Scientist: The surface this antibody Fv covers is a mostly helical face of an Hpt domain-containing protein from Alphaproteobacteria, with a row of glutamates beside a small nonpolar patch.

The target sequence is: MNSIRDTFFEECEELLESLVEGLSAMETNAEDMDVVNAVFRAVHSIKGGAGAFGLDRLVNFAHTFETVMDKVRSHELAVDEKLMKLFHRSGDQLSDLVEAERDGRDVNDEVALML

The starting Fv is: VH: DVQLQESGPSLVKPSQTLSLTCSVTGDSIALGSWSWIRKFPGNRLEYMGYVGFDGYAYYNPSLKSRISITRDTSKNQYYLDLNSVTTEDTATYYCANLLGYYWGQGTLVTVSA VL: DIVLTQSPATLSVTPGNSVSLSCRASQSISNKLHWYQQKSHESPRLLIKAASTLLSGIPSRFSGSGSGTDFTLSINSVETEDFGMYFCQQSRSNPRTFGGGTKLEIK

Predicted starting complex, target first:
């Protein structure tokens, strides 16, 4: 229950909850850089921990998501309804990948290709 | 098992920097997030901040720019620096992982002239 | 900052009786409320995570309930080893914050 690996996945679950809340806030507050930065930090933190545990699938997806978020943060990409739907799907995929890595099973990569 | 141990001075003079080390054994600190928490006389606890997986730190605004939390994964240690201390900073300082499962034993730091 | 108000400040109880400790948040924190016990000269010990999840190794006489702003730690049939300080702590917003504590003491 309290192994460092279990603790990592528990931290990821908290970061994923923060991500979901941040994405919901972005739907109405996309110009608020504090909101955008909070979403970016959640994804970045999951990537960092996944890298420390050698979870390559999770690292690769989180990196792709982070790169798109960074373009929003730098004003290279405007946030619209289509992008927000993609971000919500990407959040769901990130959650699925975290669970799959915890449980040792396969996941569908279609969302990674959309990004 | 993961074990945490605080080390550093027990007495610091006003205006100096309080510097503490948390040594972690039993697993790598790169695999988690790590906190500093202090307990003042009178049993009030304050969450000072933490350093995350990527080495980025989050600080309690009440400490403003006086606080720094850093880590050295090669030594499996993380650190607290609190600048410009006053007697109000007298407390027992604890290191702990972010989720609260593992705690050090605490170290009393007295700030006195 | 989210303020957590614990009441009562001190609770005197005869072993064998049951008690409830209150923690109220200044704004909704969902279920992100955690309960710690701290005995004299010891480090805090996590008892309950996410309002109601009892940690492994914690006696089943401890339970937690609530969500939003009102949270309760219950101890059924208090034992002598239960006396000490109890703190709630929220993780919904940074900075993470603690309540002021409730001292559980022998009547």
């Amino acid at each position: 229950m309290n192994s460092i690996r279990d603790t990592f996945f528990e931290e990821c679950e908290e970061l994923l909850e923060s991500l979901v809340e941040g994405l919901s806030a972005m739907e109405t507050n996309a110009e608020d850089m504090d909101v955008v930065n909070a979403v970016f930090r959640a994804v970045h933190s999951i990537k960092g921990g996944a890298g420390a545990f050698g979870l390559d699938r999770l690292v690769n997806f989180a990196h792709t998501f982070e790169t798109v978020m960074d373009k929003v943060r730098s004003h290279e990409l405007a946030v619209d309804e289509k992008l927000m739907k993609l971000f919500h799907r990407s959040g769901d995929q990130l959650s699925d990948l975290v669970e799959a890595e915890r449980d040792g099973r396969d996941v569908n990569d279609e969302v990674a290709l959309m990004l | 098992d993961v074990q945490l141990q605080e080390s550093g001075p027990s007495l610091v003079k006003p205006s100096q920097t309080l510097s503490l080390t948390c040594s972690v054994t039993g697993d790598s600190i790169a695999l988690g997030s790590w906190s500093w928490i202090r307990k003042f006389p009178g049993n009030r606890l304050e969450y000072m901040g933490y350093v995350g997986f990527d080495g980025y730190a989050y600080y309690n605004p009440s400490l403003k720019s006086r606080i720094s939390i850093t880590r050295d994964t090669s030594k499996n240690q993380y650190y607290l620096d609190l600048n410009s201390v006053t007697t109000e900073d007298t407390a027992t300082y604890y290191c702990a992982n972010l989720l609260g499962y593992y705690w050090g034993q605490g170290t009393l730091v007295t700030v006195s002239a | 900052d989210i303020v957590l108000t614990q009441s009562p400040a001190t609770l005197s109880v005869t072993p064998g009786n049951s008690v409830s400790l209150s923690c109220r948040a200044s704004q909704s924190i969902s279920n992100k409320l955690h309960w710690y016990q701290q005995k004299s000269h010891e480090s805090p010990r996590l008892l309950i995570k996410a309002a109601s999840t009892l940690l492994s190794g914690i006696p089943s006489r401890f339970s937690g309930s609530g969500s939003g702003t009102d949270f309760t730690l219950s101890i059924n049939s208090v034992e002598t080893e239960d006396f000490g300080m109890y703190f709630c702590q929220q993780s919904r917003s940074n900075p993470r914050t603690f309540g002021g504590g409730t001292k559980l003491e022998i009547k």

Numbering runs sequentially along each chain. How is that face held?

Colleague: The heavy-chain loops cover the target's N-terminal stretch and the neighbouring helical surface from Arg41 to Phe53. Light-chain lysines and arginines pair with target Glu10, Glu14, Glu17 and Glu21. All structures and binding outcomes here are computational estimates, and none has been measured.

Scientist: What does heavy-chain D27S do in CDR-H1?

Colleague: It is predicted to boost binding, and this variant becomes the template, the design that further swaps build on. Serine rests against target Ile4 just as aspartate does. Shedding a charge beside a hydrophobic residue, on an acidic target, may be what helps.

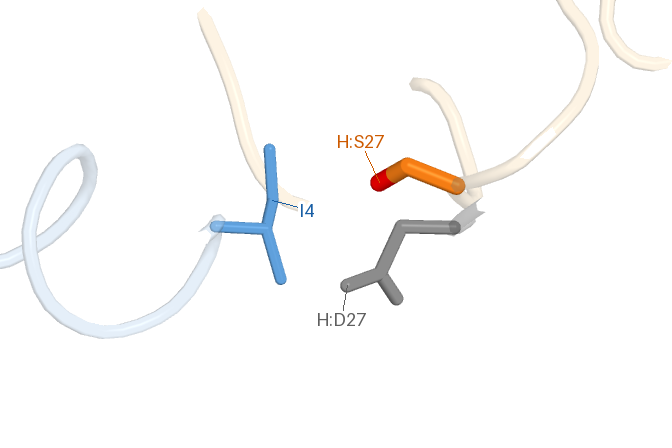
Heavy-chain D27S beside target Ile4, with the old side chain gray, the new one orange and target residues blue. The close-ups each come from a single predicted structure, whose polar contacts are dashed; the description keeps to bonds found in a majority of the models.

Scientist: And heavy-chain G32R, in the same loop?

Colleague: That is predicted to be severely damaging. Glycine only grazes target Glu11, whereas arginine reaches Ile4 and hydrogen-bonds to Thr7. However, heavy-chain Ser27, Leu31 and Tyr102 each lose a contact, suggesting that the bulk displaces its neighbours.

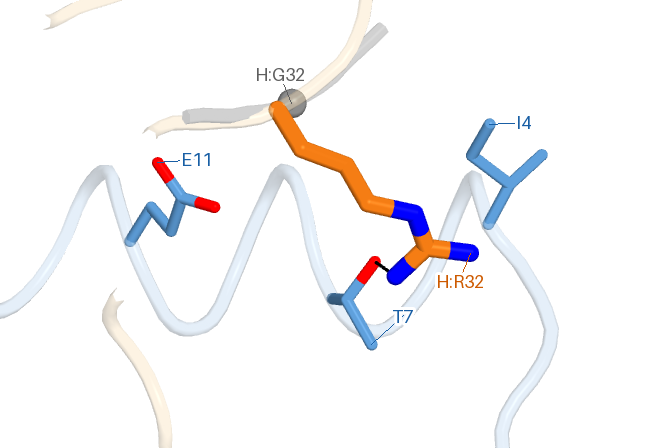
Heavy-chain G32R with target Ile4, Thr7 and Glu11.

Scientist: What about heavy-chain L31I, next door?

Colleague: The swap is predicted to diminish binding. Both side chains sit against target Ile4, Ala52 and Phe53, so the contacts don't explain the drop.

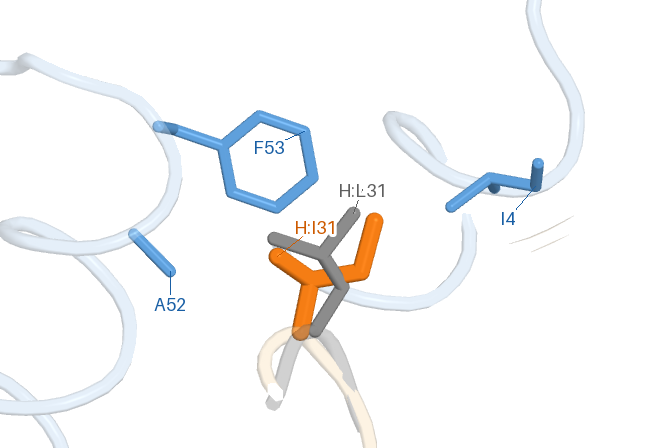
Heavy-chain L31I with target Ile4, Ala52 and Phe53.

Scientist: And heavy-chain L31Y?

Colleague: Tyrosine is predicted to be damaging too. It meets the same nonpolar patch, while heavy-chain Tyr101 stops packing against target Asn2. Leucine's particular shape may fit here better than either isoleucine's branch or a ring.

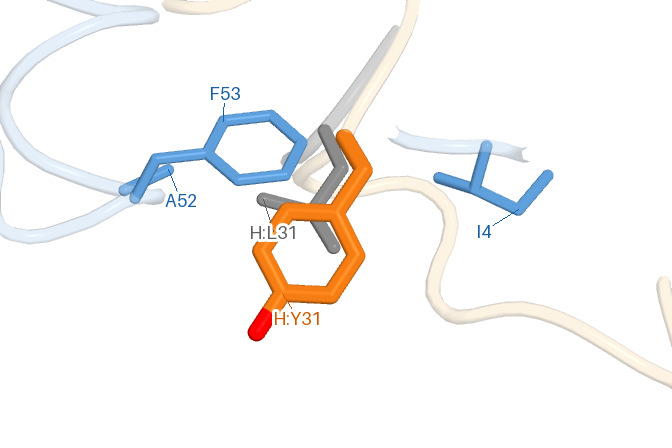
Heavy-chain L31Y with target Ile4, Ala52 and Phe53.

Scientist: In CDR-H3, how does heavy-chain L99R fare?

Colleague: It is predicted to diminish binding sharply. Leucine lies against target Thr7, Glu10 and Glu11, while the arginine variant cannot be placed reliably. Despite the acids, this spot may call for nonpolar packing against their side-chain carbons.

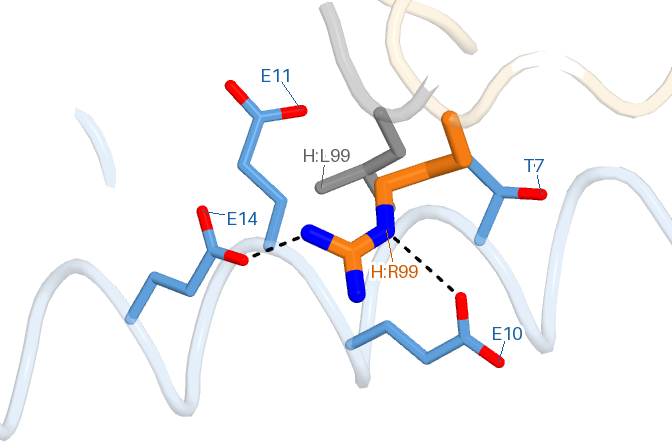
Heavy-chain L99R with target Thr7, Glu10, Glu11 and Glu14.

Scientist: What of heavy-chain Y101L, further along that loop?

Colleague: The change is predicted to be damaging. Tyrosine both packs against and hydrogen-bonds to target Asn2 and Glu10. Leucine, lacking the ring and hydroxyl, merely brushes Asn2 and Thr7. Light-chain Lys49 gains packing on target Glu10, apparently too little to compensate.

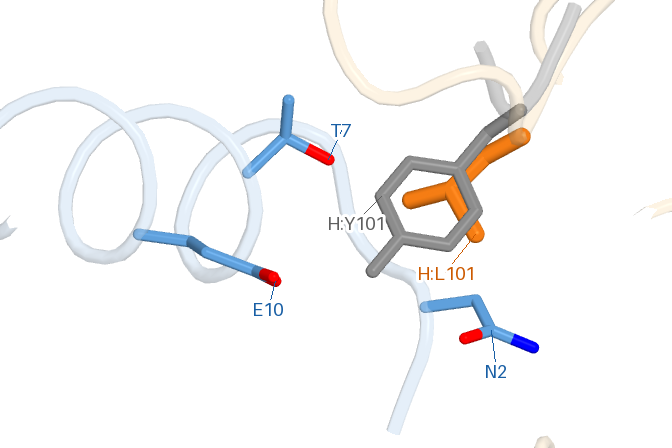
Heavy-chain Y101L with target Asn2, Thr7 and Glu10.

Scientist: What happens with heavy-chain F53W in CDR-H2?

Colleague: It is predicted to diminish binding. Phenylalanine nestles among target Phe8, Glu11, Leu15 and Gly49. Tryptophan trades Leu15 for the target's Phe53 and hydrogen-bonds to Glu11, but heavy-chain Tyr101 loses its packing on target Asn2. The larger ring may be an awkward fit.

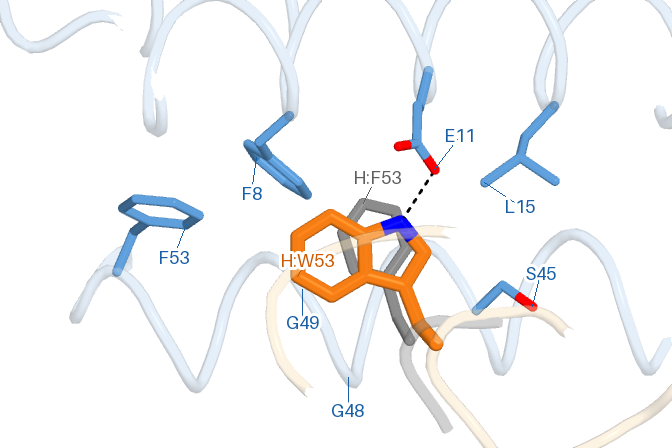
Heavy-chain F53W with target Phe8, Glu11, Leu15, Gly49 and Phe53.

Scientist: And heavy-chain F53Y?

Colleague: That is predicted to be tolerated, with no real change, so the template stays. Tyrosine touches target Gly48 in place of Leu15 and hydrogen-bonds to Glu11, while heavy-chain Ser33 loses its backbone bond to that glutamate. Gain and loss may cancel.

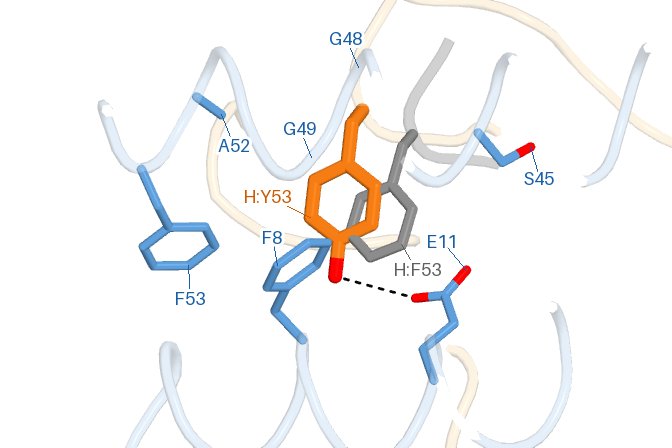
Heavy-chain F53Y with target Phe8, Glu11, Gly48 and Gly49.

Scientist: What about heavy-chain S27F/L31W, both in CDR-H1?

Colleague: Together they are predicted to be very damaging. Phenylalanine adds target Thr7 to the Ile4 contact, tryptophan keeps leucine's partners, and heavy-chain Tyr101 loses its hydrogen bond to target Asn2. Crowding around Ile4 is plausible, but neither swap can be blamed alone.

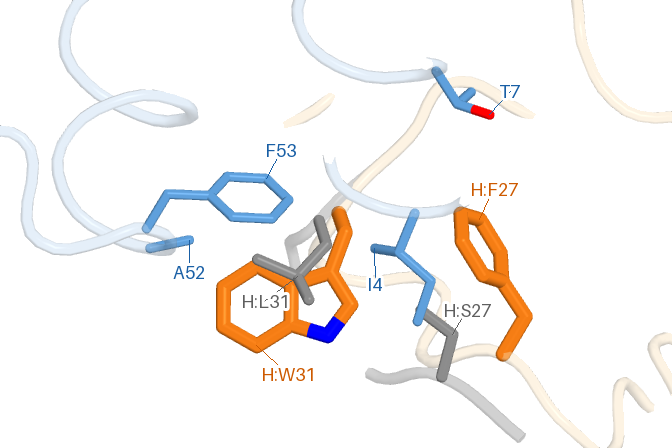
Heavy-chain S27F/L31W with target Ile4, Thr7, Ala52 and Phe53.

Scientist: How about heavy-chain Y102W, at the end of CDR-H3?

Colleague: This swap is predicted to be advantageous, and it joins the template. Tyrosine hydrogen-bonds to the backbone of target Asn2; tryptophan instead spreads across Asn2, Ser3, Ile4 and Thr7. Heavy-chain Trp34 and Tyr101 also gain packing, on target Ile4 and Thr7 respectively. Broad coverage seems worth more than the lost bond.

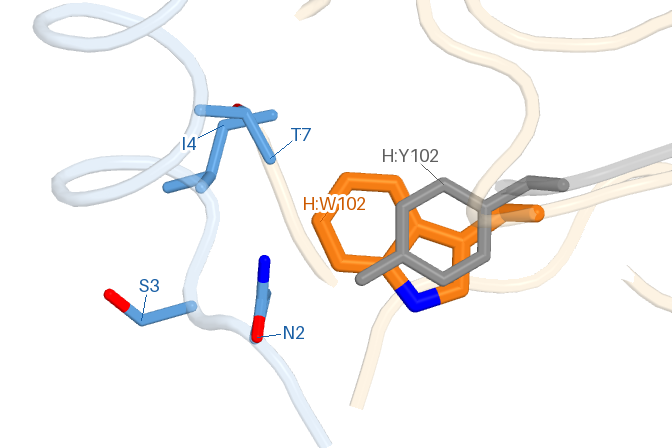
Heavy-chain Y102W with target Asn2, Ser3, Ile4 and Thr7.

Scientist: What does S33R/R96N do, the first in heavy-chain CDR-H1 and the second in light-chain CDR-L3?

Colleague: The pair is predicted to be tolerated without gain, and is not kept. Heavy-chain Arg33 replaces serine's hydrogen bonds to target Glu11 with a salt bridge and touches Leu15. Light-chain Asn96 gives up arginine's bridge to target Glu14, which light-chain Lys32 takes over. Heavy-chain Tyr56 and Tyr101 lose some packing, so the changes may offset one another.

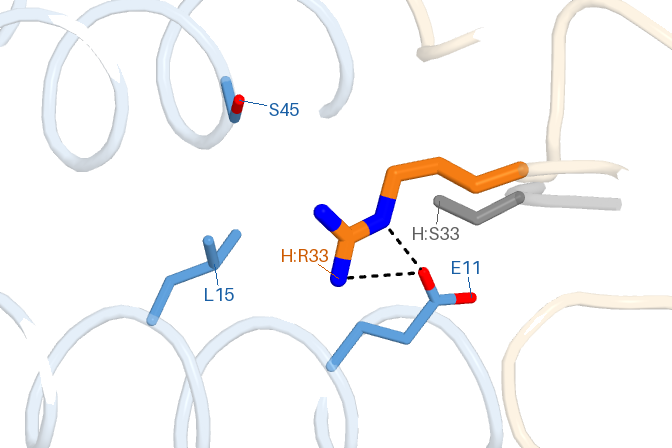
Heavy-chain S33R with target Glu11, Leu15 and Ser45.

Scientist: And heavy-chain D54S/Y101S, in CDR-H2 and CDR-H3?

Colleague: That variant is predicted to diminish binding greatly. In the template, aspartate forms a salt bridge with target Arg41 and leans on His44, while tyrosine holds Asn2, Thr7 and Glu10. The serines yield no trustworthy arrangement. Both may be too short for those roles, though their effects cannot be separated.

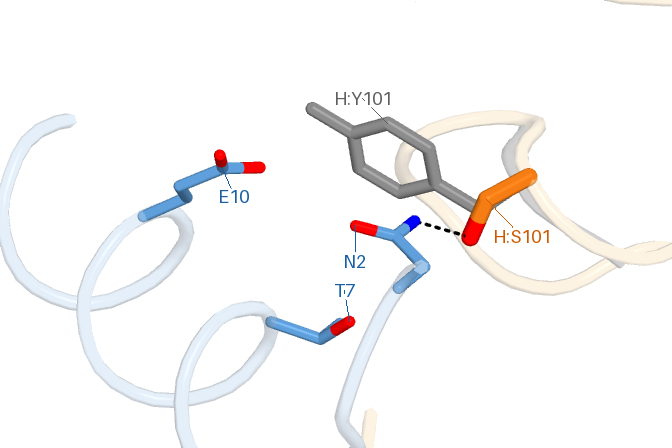
Heavy-chain Y101S with target Asn2, Thr7 and Glu10.

Scientist: What comes of heavy-chain N97Y in CDR-H3?

Colleague: It is predicted to be highly damaging. Asparagine scarcely reaches target Thr7, whereas tyrosine hydrogen-bonds to it and presses on both Thr7 and Glu11. Meanwhile heavy-chain Trp34, Leu99 and Trp102 lose contacts with target Ile4, Thr7 and Asn2 respectively. The ring probably wedges them away.

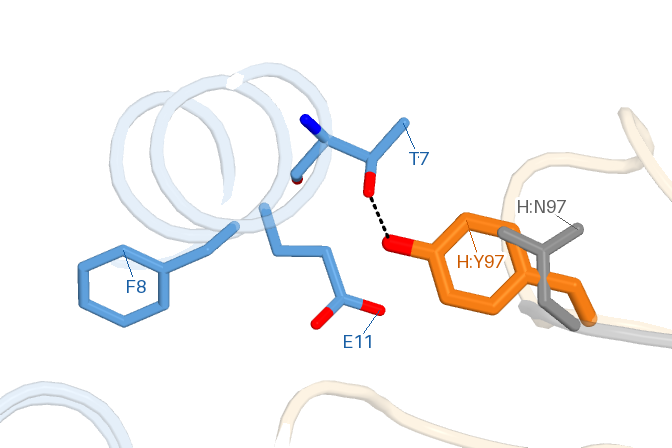
Heavy-chain N97Y with target Thr7, Phe8 and Glu11.

Scientist: What about L99F/L55Q, in heavy-chain CDR-H3 and light-chain CDR-L2 respectively?

Colleague: The combination is predicted to leave binding about the same, and the template stands. Phenylalanine retains leucine's partners and extends to target Glu14. Glutamine just skims target Asn2, where the light-chain leucine has no lasting contact, and heavy-chain Tyr101 loses its hydrogen bond to that asparagine. One swap could be masking the other.

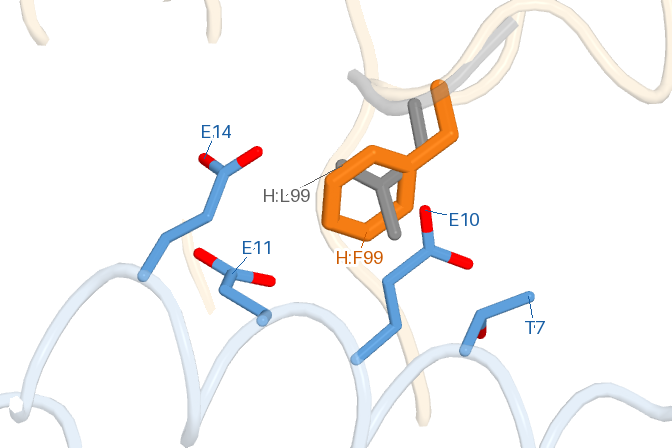
Heavy-chain L99F with target Thr7, Glu10, Glu11 and Glu14.

Scientist: And heavy-chain Y101E?

Colleague: Glutamate is predicted to be damaging. It contacts target Asn2 and Thr7, hydrogen bonds included, but replaces tyrosine's bond to Glu10 with a nearby like charge, which probably repels. Heavy-chain Trp102 also slips off target Asn2 and Ser3, although light-chain Ser56 gains a bond to the backbone of target Met1.

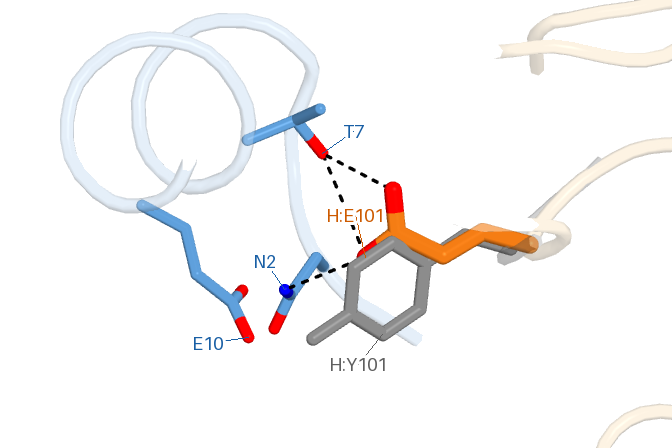
Heavy-chain Y101E with target Asn2, Thr7 and Glu10.

Scientist: How does heavy-chain W102S turn out?

Colleague: It is predicted to diminish binding. Serine makes no sustained contact where tryptophan covers the target's N-terminal stretch, and heavy-chain Trp34, Leu99 and Tyr101 lose packing on target Ile4 or Thr7. The large ring appears to steady its neighbours.

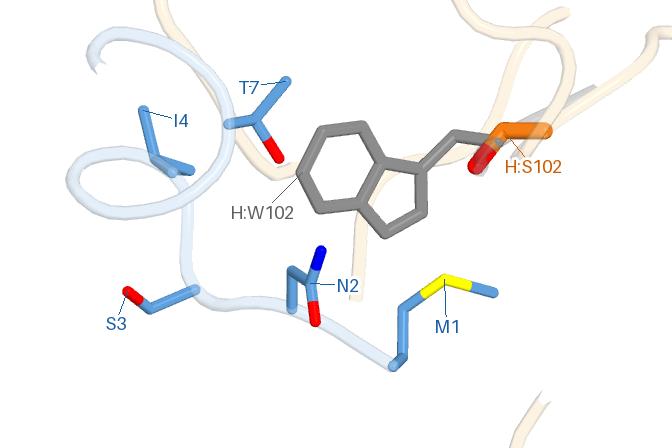
Heavy-chain W102S with target Asn2, Ser3, Ile4 and Thr7.

Scientist: And heavy-chain F53L/L99F?

Colleague: This pair is predicted to boost binding, and both swaps are kept. Heavy-chain Leu53 preserves phenylalanine's contacts with target Phe8, Glu11 and Gly49 and adds Ser45, which heavy-chain Asp54 now touches too. Heavy-chain Phe99 again extends to target Glu14. A smaller side chain may let CDR-H2 settle closer, but neither swap appears alone, so the credit stays with the pair.

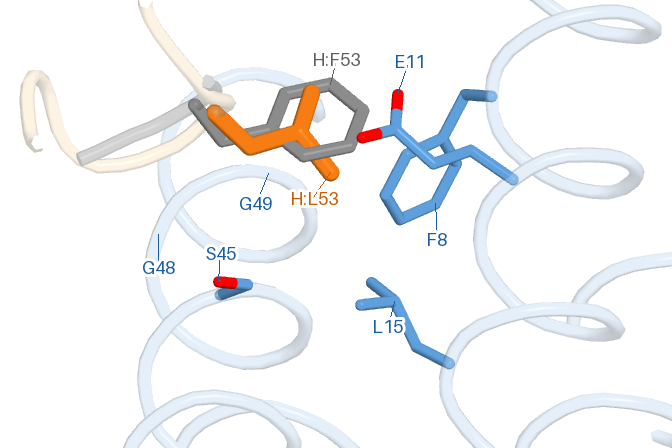
Heavy-chain F53L with target Phe8, Glu11, Ser45 and Gly49.

Scientist: Which design comes out best overall?

Colleague: That last variant, carrying heavy-chain D27S/F53L/L99F/Y102W. Its interface is confidently modelled, and it is predicted to bind far better than the starting Fv.

Its sequence is: VH: DVQLQESGPSLVKPSQTLSLTCSVTGSSIALGSWSWIRKFPGNRLEYMGYVGLDGYAYYNPSLKSRISITRDTSKNQYYLDLNSVTTEDTATYYCANLFGYWWGQGTLVTVSA VL: DIVLTQSPATLSVTPGNSVSLSCRASQSISNKLHWYQQKSHESPRLLIKAASTLLSGIPSRFSGSGSGTDFTLSINSVETEDFGMYFCQQSRSNPRTFGGGTKLEIK

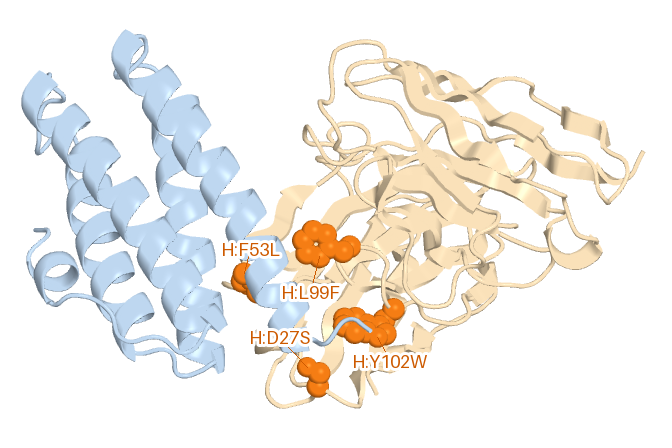
The whole final complex, with the target pale blue, the binder pale orange and side chains that differ from the start as orange spheres.

Scientist: So what does this target want from a binder?

Colleague: The predictions favor well-fitted packing around its N-terminal stretch. At heavy-chain positions, that means serine rather than aspartate at 27, leucine at 31 on the nonpolar patch, tryptophan at 102, and tyrosine at 101 to pack and hydrogen-bond with target Glu10. They also favor leucine at 53 together with phenylalanine at 99.

Charge pairs complete the modelled interface: heavy-chain Asp54 meets target Arg41, and light-chain Lys32, Lys49, Arg92 and Arg96 meet the glutamates, though none of these is changed on its own.

On the heavy-chain side, the predictions argue against bulk at 32 or 97, tryptophan at 53, paired aromatics at 27 and 31, arginine at 99, and an acid at 101. A new contact seems a poor trade when it pushes neighbouring residues off the target.